# Side-chain preferences at the interface of a minibinder and a GIY-YIG nuclease family protein

## The covered surface

The binder covers a largely hydrophobic surface made of a helix, the edge of a β-strand and the adjoining loops of a GIY-YIG nuclease family protein from Alphaproteobacteria. All structures and binding effects described here are computed, and none is a laboratory measurement.

The target sequence, possibly one domain of the protein: MTGYVEFEFDLPGALLVRLIEVLDGLGAVPLKNTTNLAAIPEEQGVYQLFLDDQLVYIGKTDADAGLHKRLSRHARKVMHRVGLDPARVSFKAVRVFVFTAVDLESDLIRHYGGVKAY

The starting binder, 82 residues long: SNRGEAAFEELQRMIREARAMAERARRNGPSRDERRRLLDAMMEIHRRLKEAAPYLSRDQRRELERMFKAVVDLTVVPPPPQ

The predicted pose of the binder on its target:
């Protein structure tokens, strides 16, 4: 080991680090605001949901539903949930062009310490 | 060494090509096939970097890593500013 320079770059890890950097640099925006949802493209990516500024959910897109569809579904659920004020819910969303074989959603959940959905 | 110099030049070319793919994808929104081609290119670059690392100088490794990290960063797109 001494004198050997280990190549440290790890493609799945580099993607995760960058994704965390971008997410941490964003402010969450109200989910009920239709202008915020209209700005979200129907593209592949990941998103976070917050309740009173506490992270409660991490999700990713799949082949059938991009960011806009997924967040719109959550907005509809929140609007119809008895006992939940929709104004308390906010989100962050980030487009990601490449998903490696690594499960980015699980890695994000581990990084943020596990989240509860309420 | 000749092997190290050849690998360095080849990897620079591969990374520049992947960067161009990522930049086009940012402008145009990539198709499923374009995302797959970009992922394949990035995985091939990663594989070749690992193979070449013993033959590269520290400065060469650092430069290639910097170039490749820039490509990775292009593939994660924050929302447009308000």
């Amino acid at each position: 080991m001494t004198g050997y320079v280990e190549f440290e770059f790890d493609l799945p890890g580099a993607l995760l680090v960058r994704l965390i950097e971008v997410l941490d640099g964003l402010g969450a925006v109200p989910l009920k605001n239709t202008t915020n949802l209209a700005a979200i493209p129907e593209e592949q990516g990941v998103y976070q949901l917050f309740l009173d500024d506490q992270l409660v959910y991490i999700g990713k897109t799949d082949a059938d539903a991009g960011l806009h569809k997924r967040l719109s579904r959550h907005a509809r659920k929140v609007m119809h949930r008895v006992g939940l004020d929709p104004a308390r819910v906010s989100f962050k969303a980030v487009r990601v062009f490449v998903f490696t074989a690594v499960d980015l959603e699980s890695d994000l959940i581990r990084h943020y310490g596990g989240v509860k959905a309420y | 060494s000749n092997r190290g110099e050849a690998a360095f030049e080849e990897l620079q070319r591969m990374i520049r090509e992947a960067r161009a793919m990522a930049e086009r994808a940012r402008r145009n929104g990539p198709s499923r096939d374009e995302r797959r081609r970009l992922l394949d290119a990035m995985m091939e670059i990663h594989r070749r970097l690992k193979e070449a690392a013993p033959y590269l100088s520290r400065d060469q490794r650092r430069e290639l890593e910097r170039m490749f990290k820039a490509v990775v960063d292009l593939t994660v797109v924050p929302p447009p500013p308000q």

The binder's three helices meet a target loop bearing F97 and V98, and a patch around target F7, F9 and L11. Its short strand pairs with the target's backbone at R95, beside the target helix carrying L15, R18, L19 and V22. Each mutant makes one replacement in the template, the best design up to that point, and is compared with it.

## The target's F97 loop and neighbouring strand

R26K alters a residue of the binder's first helix that rests on target F97. In our computational screen, it is predicted to leave binding essentially unchanged. Lysine keeps the contact, probably because either long side chain can lay its methylene groups against the ring. The template retains arginine.

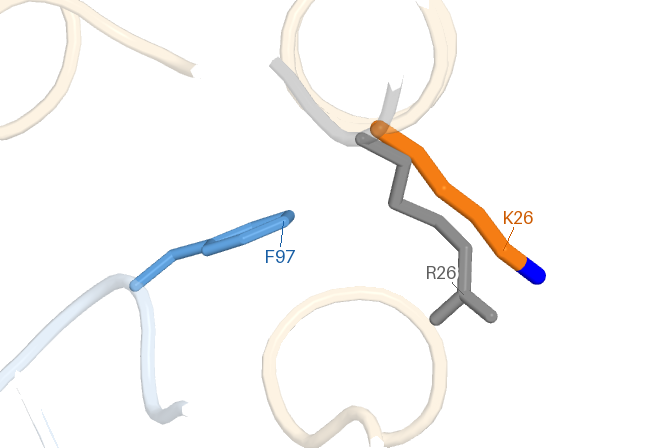
R26K beside target F97, with the old side chain in gray, the new one in orange and target residues in blue. The close-ups each come from a single predicted structure, whose polar contacts are dashed; the text counts only contacts that most of the models share.

P78K replaces a proline in the binder's strand that only grazes target V22 and V94. The predicted consequence is greatly weakened binding. No reliable arrangement of the complex emerges. A charged, flexible lysine may suit these valines poorly, and it also gives up proline's restraint on the backbone.

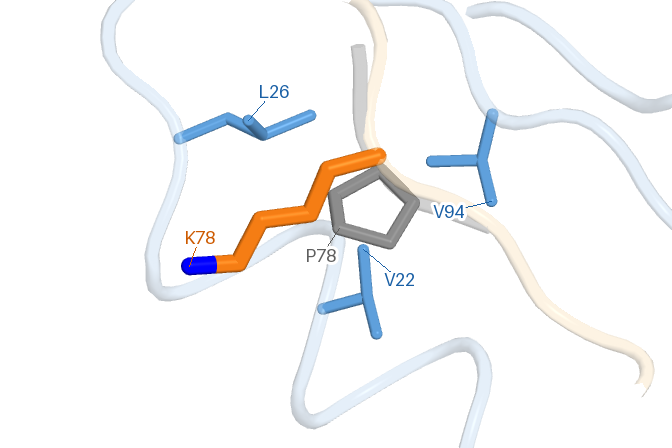
P78K with target V22, L26 and V94.

R35H changes an arginine of the binder's second helix that lies against target F97. What it produces in the model is weaker binding. Histidine forms a hydrogen bond to the F97 backbone and touches target V98, but these gains apparently do not make up for the loss of arginine's reach or charge.

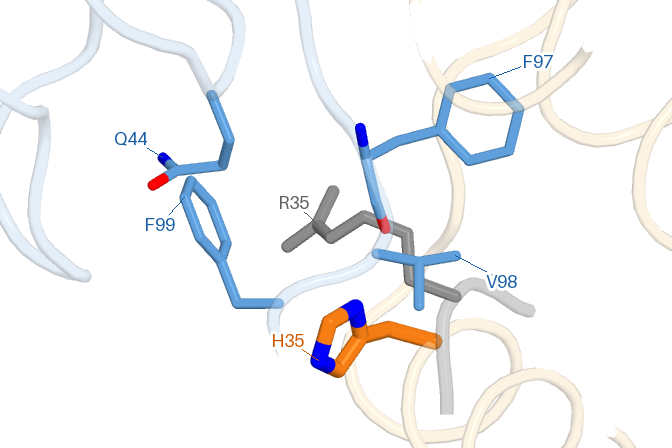
R35H with target Q44, F97, V98 and F99.

P30I falls in the loop between the binder's first two helices, where proline contacts target F97. The predicted outcome for engagement of the target is an improvement. Isoleucine keeps that contact, and binder L38 now reaches the ring too, suggesting that a larger hydrophobic residue helps enclose it. P30I enters the template.

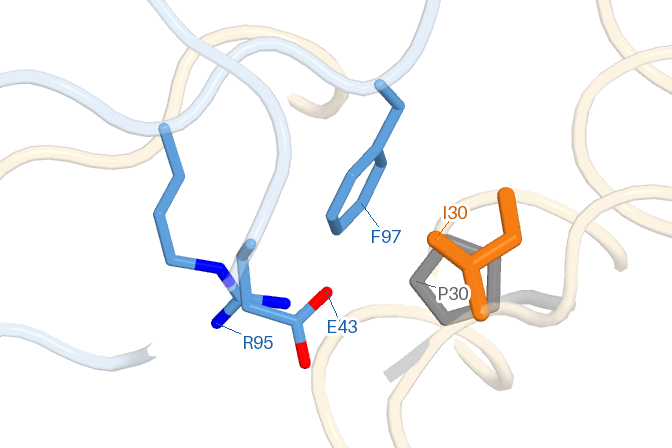
P30I with target E43, R95 and F97.

V77P replaces a binder strand residue that touches target F97 and shares a backbone hydrogen bond with target R95. Our screen predicts much weaker binding. The mutant cannot be placed on the target with confidence. Proline has no amide hydrogen to donate and restricts the backbone, so it probably disrupts the strand pairing.

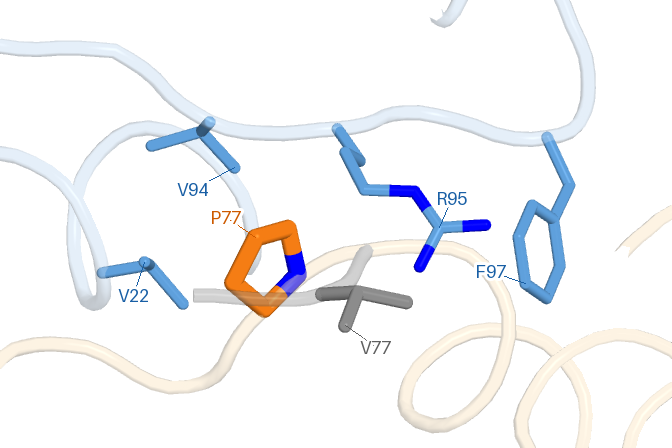
V77P laid onto the earlier design's pose, with target V22, V94, R95 and F97.

## The binder's helices against the loop

T75R sits at the end of the binder's third helix, where threonine contacts target F97 and V98 and bonds to F97 backbone to backbone. The computed consequence is severely weakened binding. The model finds no dependable pose, plausibly because a long, charged side chain cannot fit where the two main chains approach so closely.

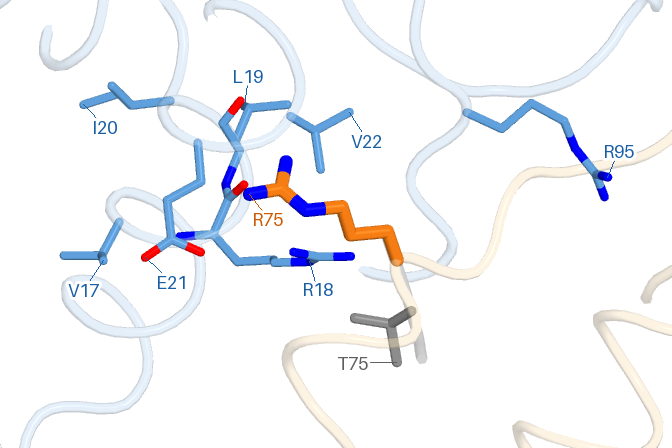
T75R laid onto the earlier design's pose, with target V17 through V22 and R95.

L38E replaces a leucine in the binder's second helix that nestles against target F97 and V98. The replacement is expected to produce far weaker binding. Here too, the complex has no well-defined placement. Burying a carboxylate against these nonpolar residues would strip away its water without offering a compensating partner.

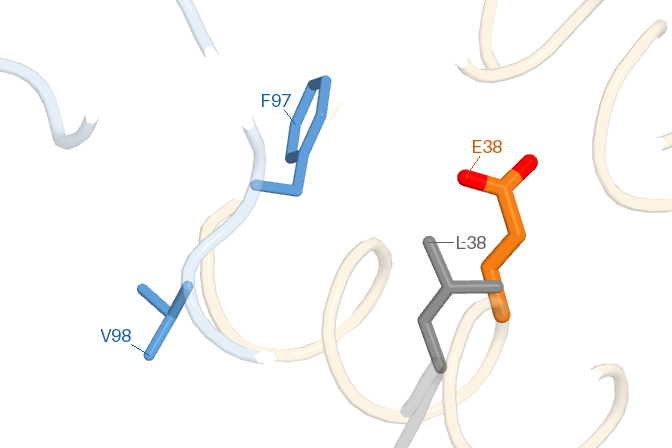
L38E with target F97 and V98.

A25L enlarges an alanine in the binder's first helix that touches target F97. The modelled outcome is a loss in binding. Leucine still meets the ring but reaches no further target residue, which suggests that there is little room for its added bulk.

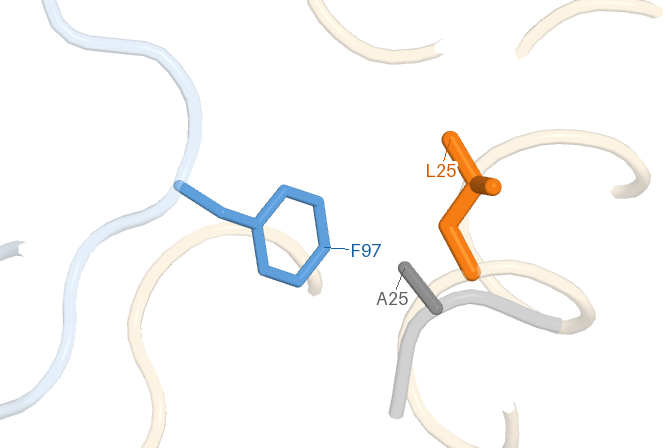
A25L beside target F97.

## The binder's strand and third helix

V77I extends the binder valine that contacts target F97 and pairs with the backbone of target R95. In our screen, it is predicted to weaken binding. Both interactions survive, and isoleucine adds packing against R95, so the contacts do not explain the decline. Of the residues tried here, valine fares best.

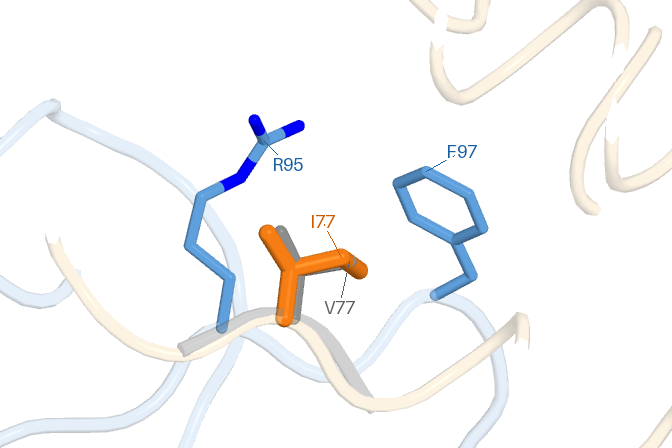
V77I with target R95 and F97.

T75V exchanges the hydroxyl of the binder threonine beside target F97 and V98 for a methyl group. The predicted consequence is preserved binding. Valine keeps both contacts and the backbone hydrogen bond to F97. Taken with the arginine mutant, this suggests that compact shape matters more here than the hydroxyl. Threonine stays in the template.

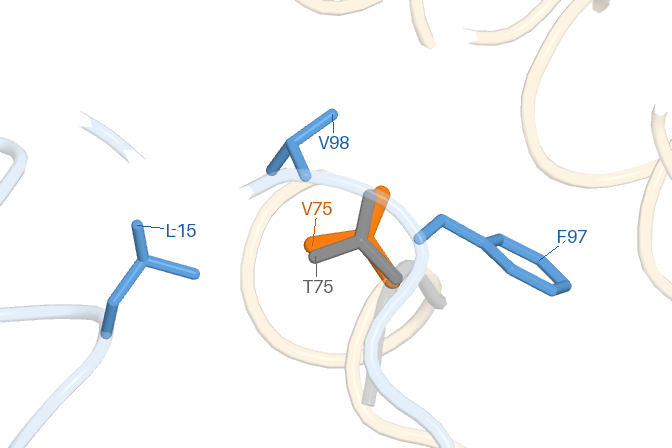
T75V with target L15, F97 and V98.

P78V replaces the binder strand proline, which in the current template rests on target V22. What it produces, according to the model, is weaker binding. Valine scarcely reaches V22, and binder H46 loses a hydrogen bond to the backbone of target F9. Since a small nonpolar substitute also falls short, proline's shape or rigidity may help position the binder.

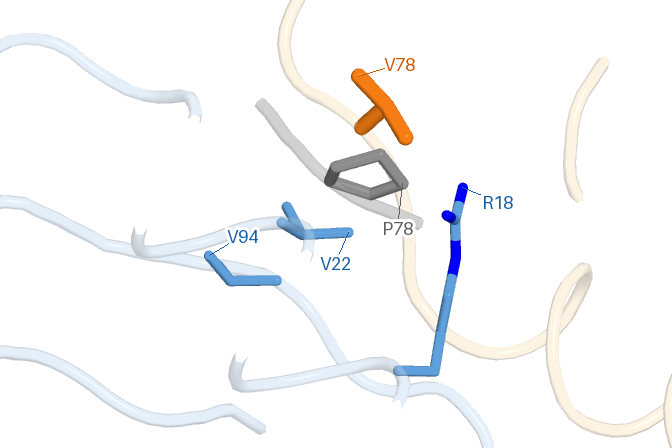
P78V with target R18, V22 and V94.

F68L removes an aromatic ring in the binder's third helix that contacts target L11. The predicted outcome for engagement of the target is a loss. Leucine touches target F9 instead, while binder I30 and L38 both lose contact with target F97. The larger ring may therefore help seat the whole helical bundle.

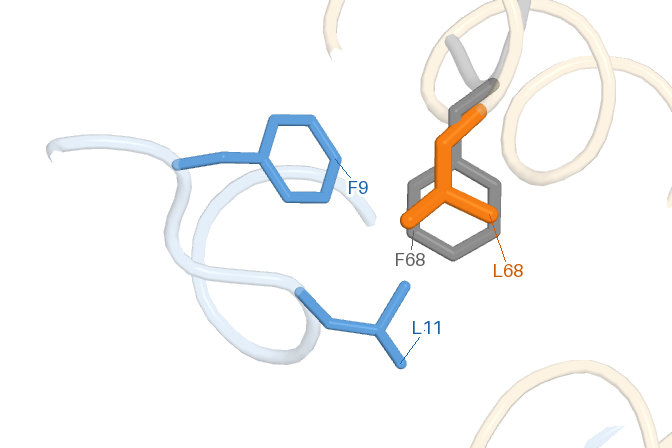
F68L with target F9 and L11.

## Across the target's loops and helical face

A25I puts a β-branched residue in place of the binder alanine next to target F97. Our screen predicts that it weakens binding greatly. Isoleucine touches the ring, but binder L38 no longer does. As with leucine, crowding is a likely cause, perhaps aggravated by branching so close to the helix backbone.

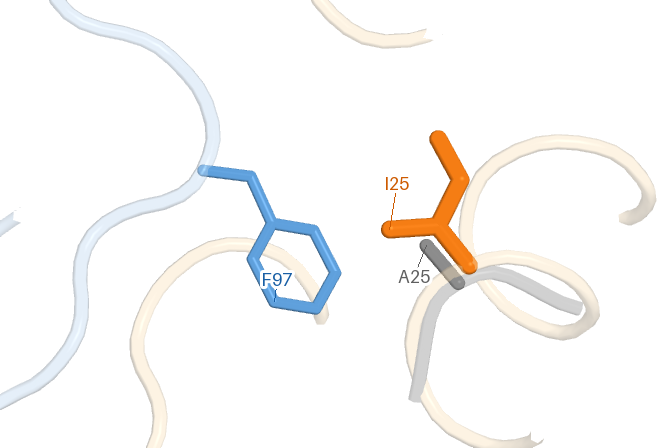
A25I beside target F97.

V76I lengthens a binder strand residue lying against R18, L19 and V22 of the target's helix. The predicted consequence is strengthened binding. Isoleucine retains those neighbours and reaches target L15, although binder T75 loses contact with target V98. The extra carbon seems to fill hydrophobic space while preserving the β-branching that suits a strand. V76I is carried forward.

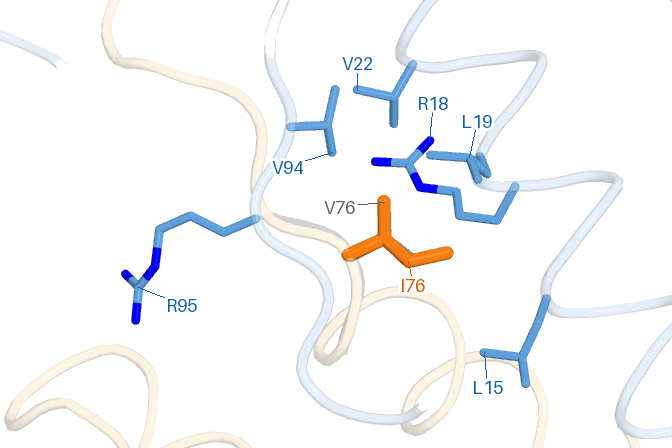
V76I with target L15, R18, L19, V22, V94 and R95.

P79L changes the proline at the end of the binder's strand, which touches target L26. What it produces in the model is tighter binding. Leucine settles against target I40, P41, A93 and R95 and forms a backbone hydrogen bond with A93. Binder P78 takes up the L26 contact, and binder E65 gains one with target F7. Leucine probably helps both by filling a hydrophobic site and by supplying the amide hydrogen that proline lacks, extending the strand pairing. The template now includes P79L.

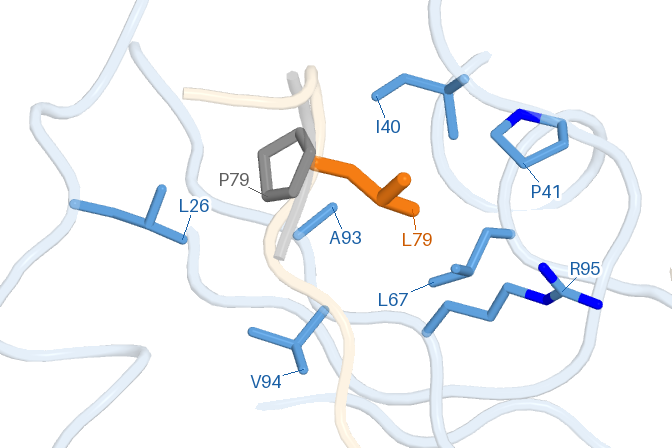
P79L with target L26, I40, P41, L67, A93, V94 and R95.

R35V shortens the binder arginine that, in this template, contacts target Q44 and F97 and hydrogen-bonds to the backbone of target V96 and F97. The computed outcome is a large loss in binding. Valine merely brushes target F97 and V98. Binder I30 and L38 lose F97 and binder L39 loses target T100, although binder H46 gains a contact with target F9. Together with the histidine mutant, this suggests that a long hydrogen-bond donor holds the binder against the loop.

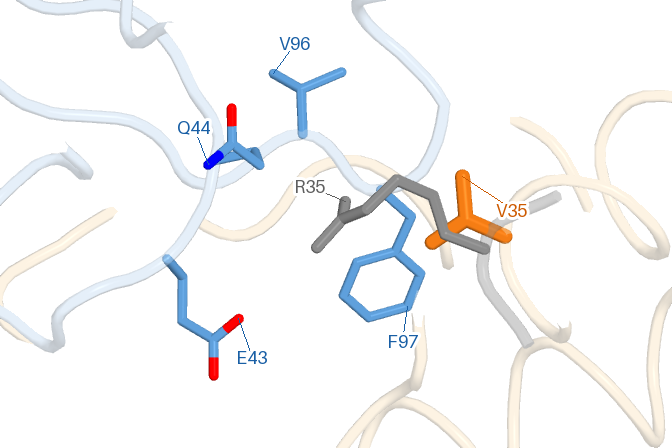
R35V with target E43, Q44, V96 and F97.

E65D shortens a glutamate in the binder's third helix that lies against target F7 and F9. In our screen, it is predicted to weaken binding. Aspartate keeps the F9 contact but not the one with F7. Because the charge is the same, the missing methylene group and its reach are the likely cause.

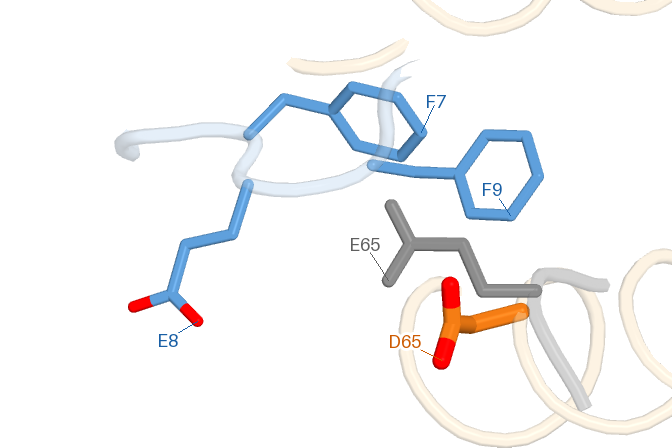
E65D with target F7, E8 and F9.

P78L replaces the binder proline that now contacts both V22 and L26 of the target. The predicted consequence is greatly weakened binding. No trustworthy pose is obtained. Lysine, valine and leucine all fare worse than proline, which points to a need for its compact ring or backbone restraint that hydrophobicity alone cannot meet.

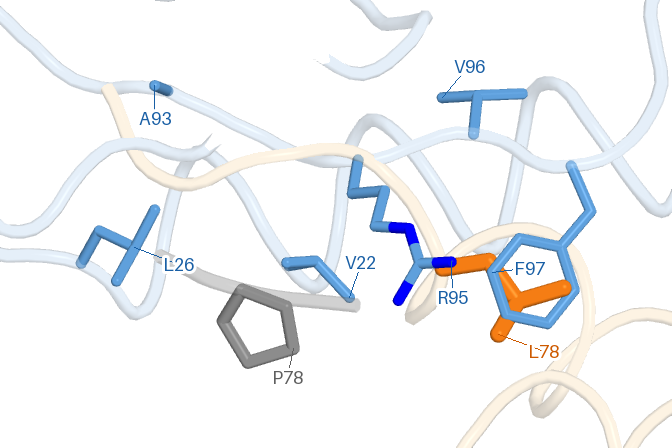
P78L laid onto the earlier design's pose, with target V22, L26, A93, R95, V96 and F97.

## The interface as a whole

The best design combines P30I, V76I and P79L. It is predicted to bind far better than the starting design, and its interface is modelled with confidence.

Its sequence is: SNRGEAAFEELQRMIREARAMAERARRNGISRDERRRLLDAMMEIHRRLKEAAPYLSRDQRRELERMFKAVVDLTIVPLPPQ

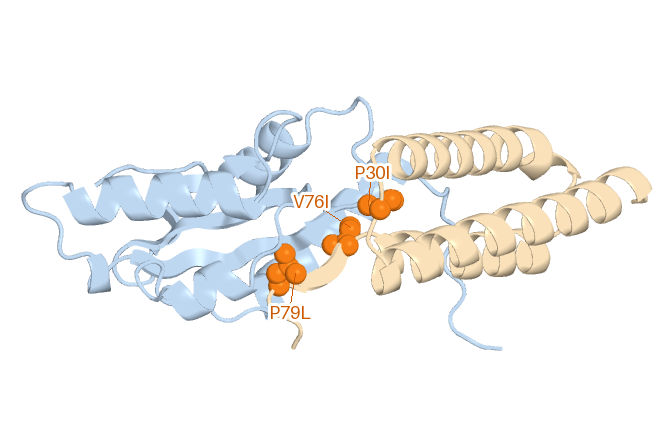
The whole final complex, with the target in pale blue, the binder in pale orange and the side chains that differ from the start as orange spheres.

The predictions favor a close enclosure of target F97: a small alanine at binder position 25, isoleucine at 30, leucine at 38 and a long arginine at 35 that bonds to the target's backbone. Arginine or lysine serves at 26, and threonine or valine at 75.

Along the target's strand, they favor backbone hydrogen bonds from binder positions 75, 77 and 79 to target F97, R95 and A93, respectively. The preferred binder strand has isoleucine at 76 against the target's helix, valine at 77, proline at 78 and leucine at 79 beside target I40 and P41. At the patch around target F7, F9 and L11, binder F68 and E65 are preferred to their smaller substitutes. Binder M42, H46, V72 and D73 also contribute contacts, with D73 forming a salt bridge to target R18, but these positions remain untested.

The changes to avoid, on these predictions, are added bulk at binder position 25, a shorter residue at 35, a charged residue at 38 or 75, proline or isoleucine at 77, and loss of the proline at 78.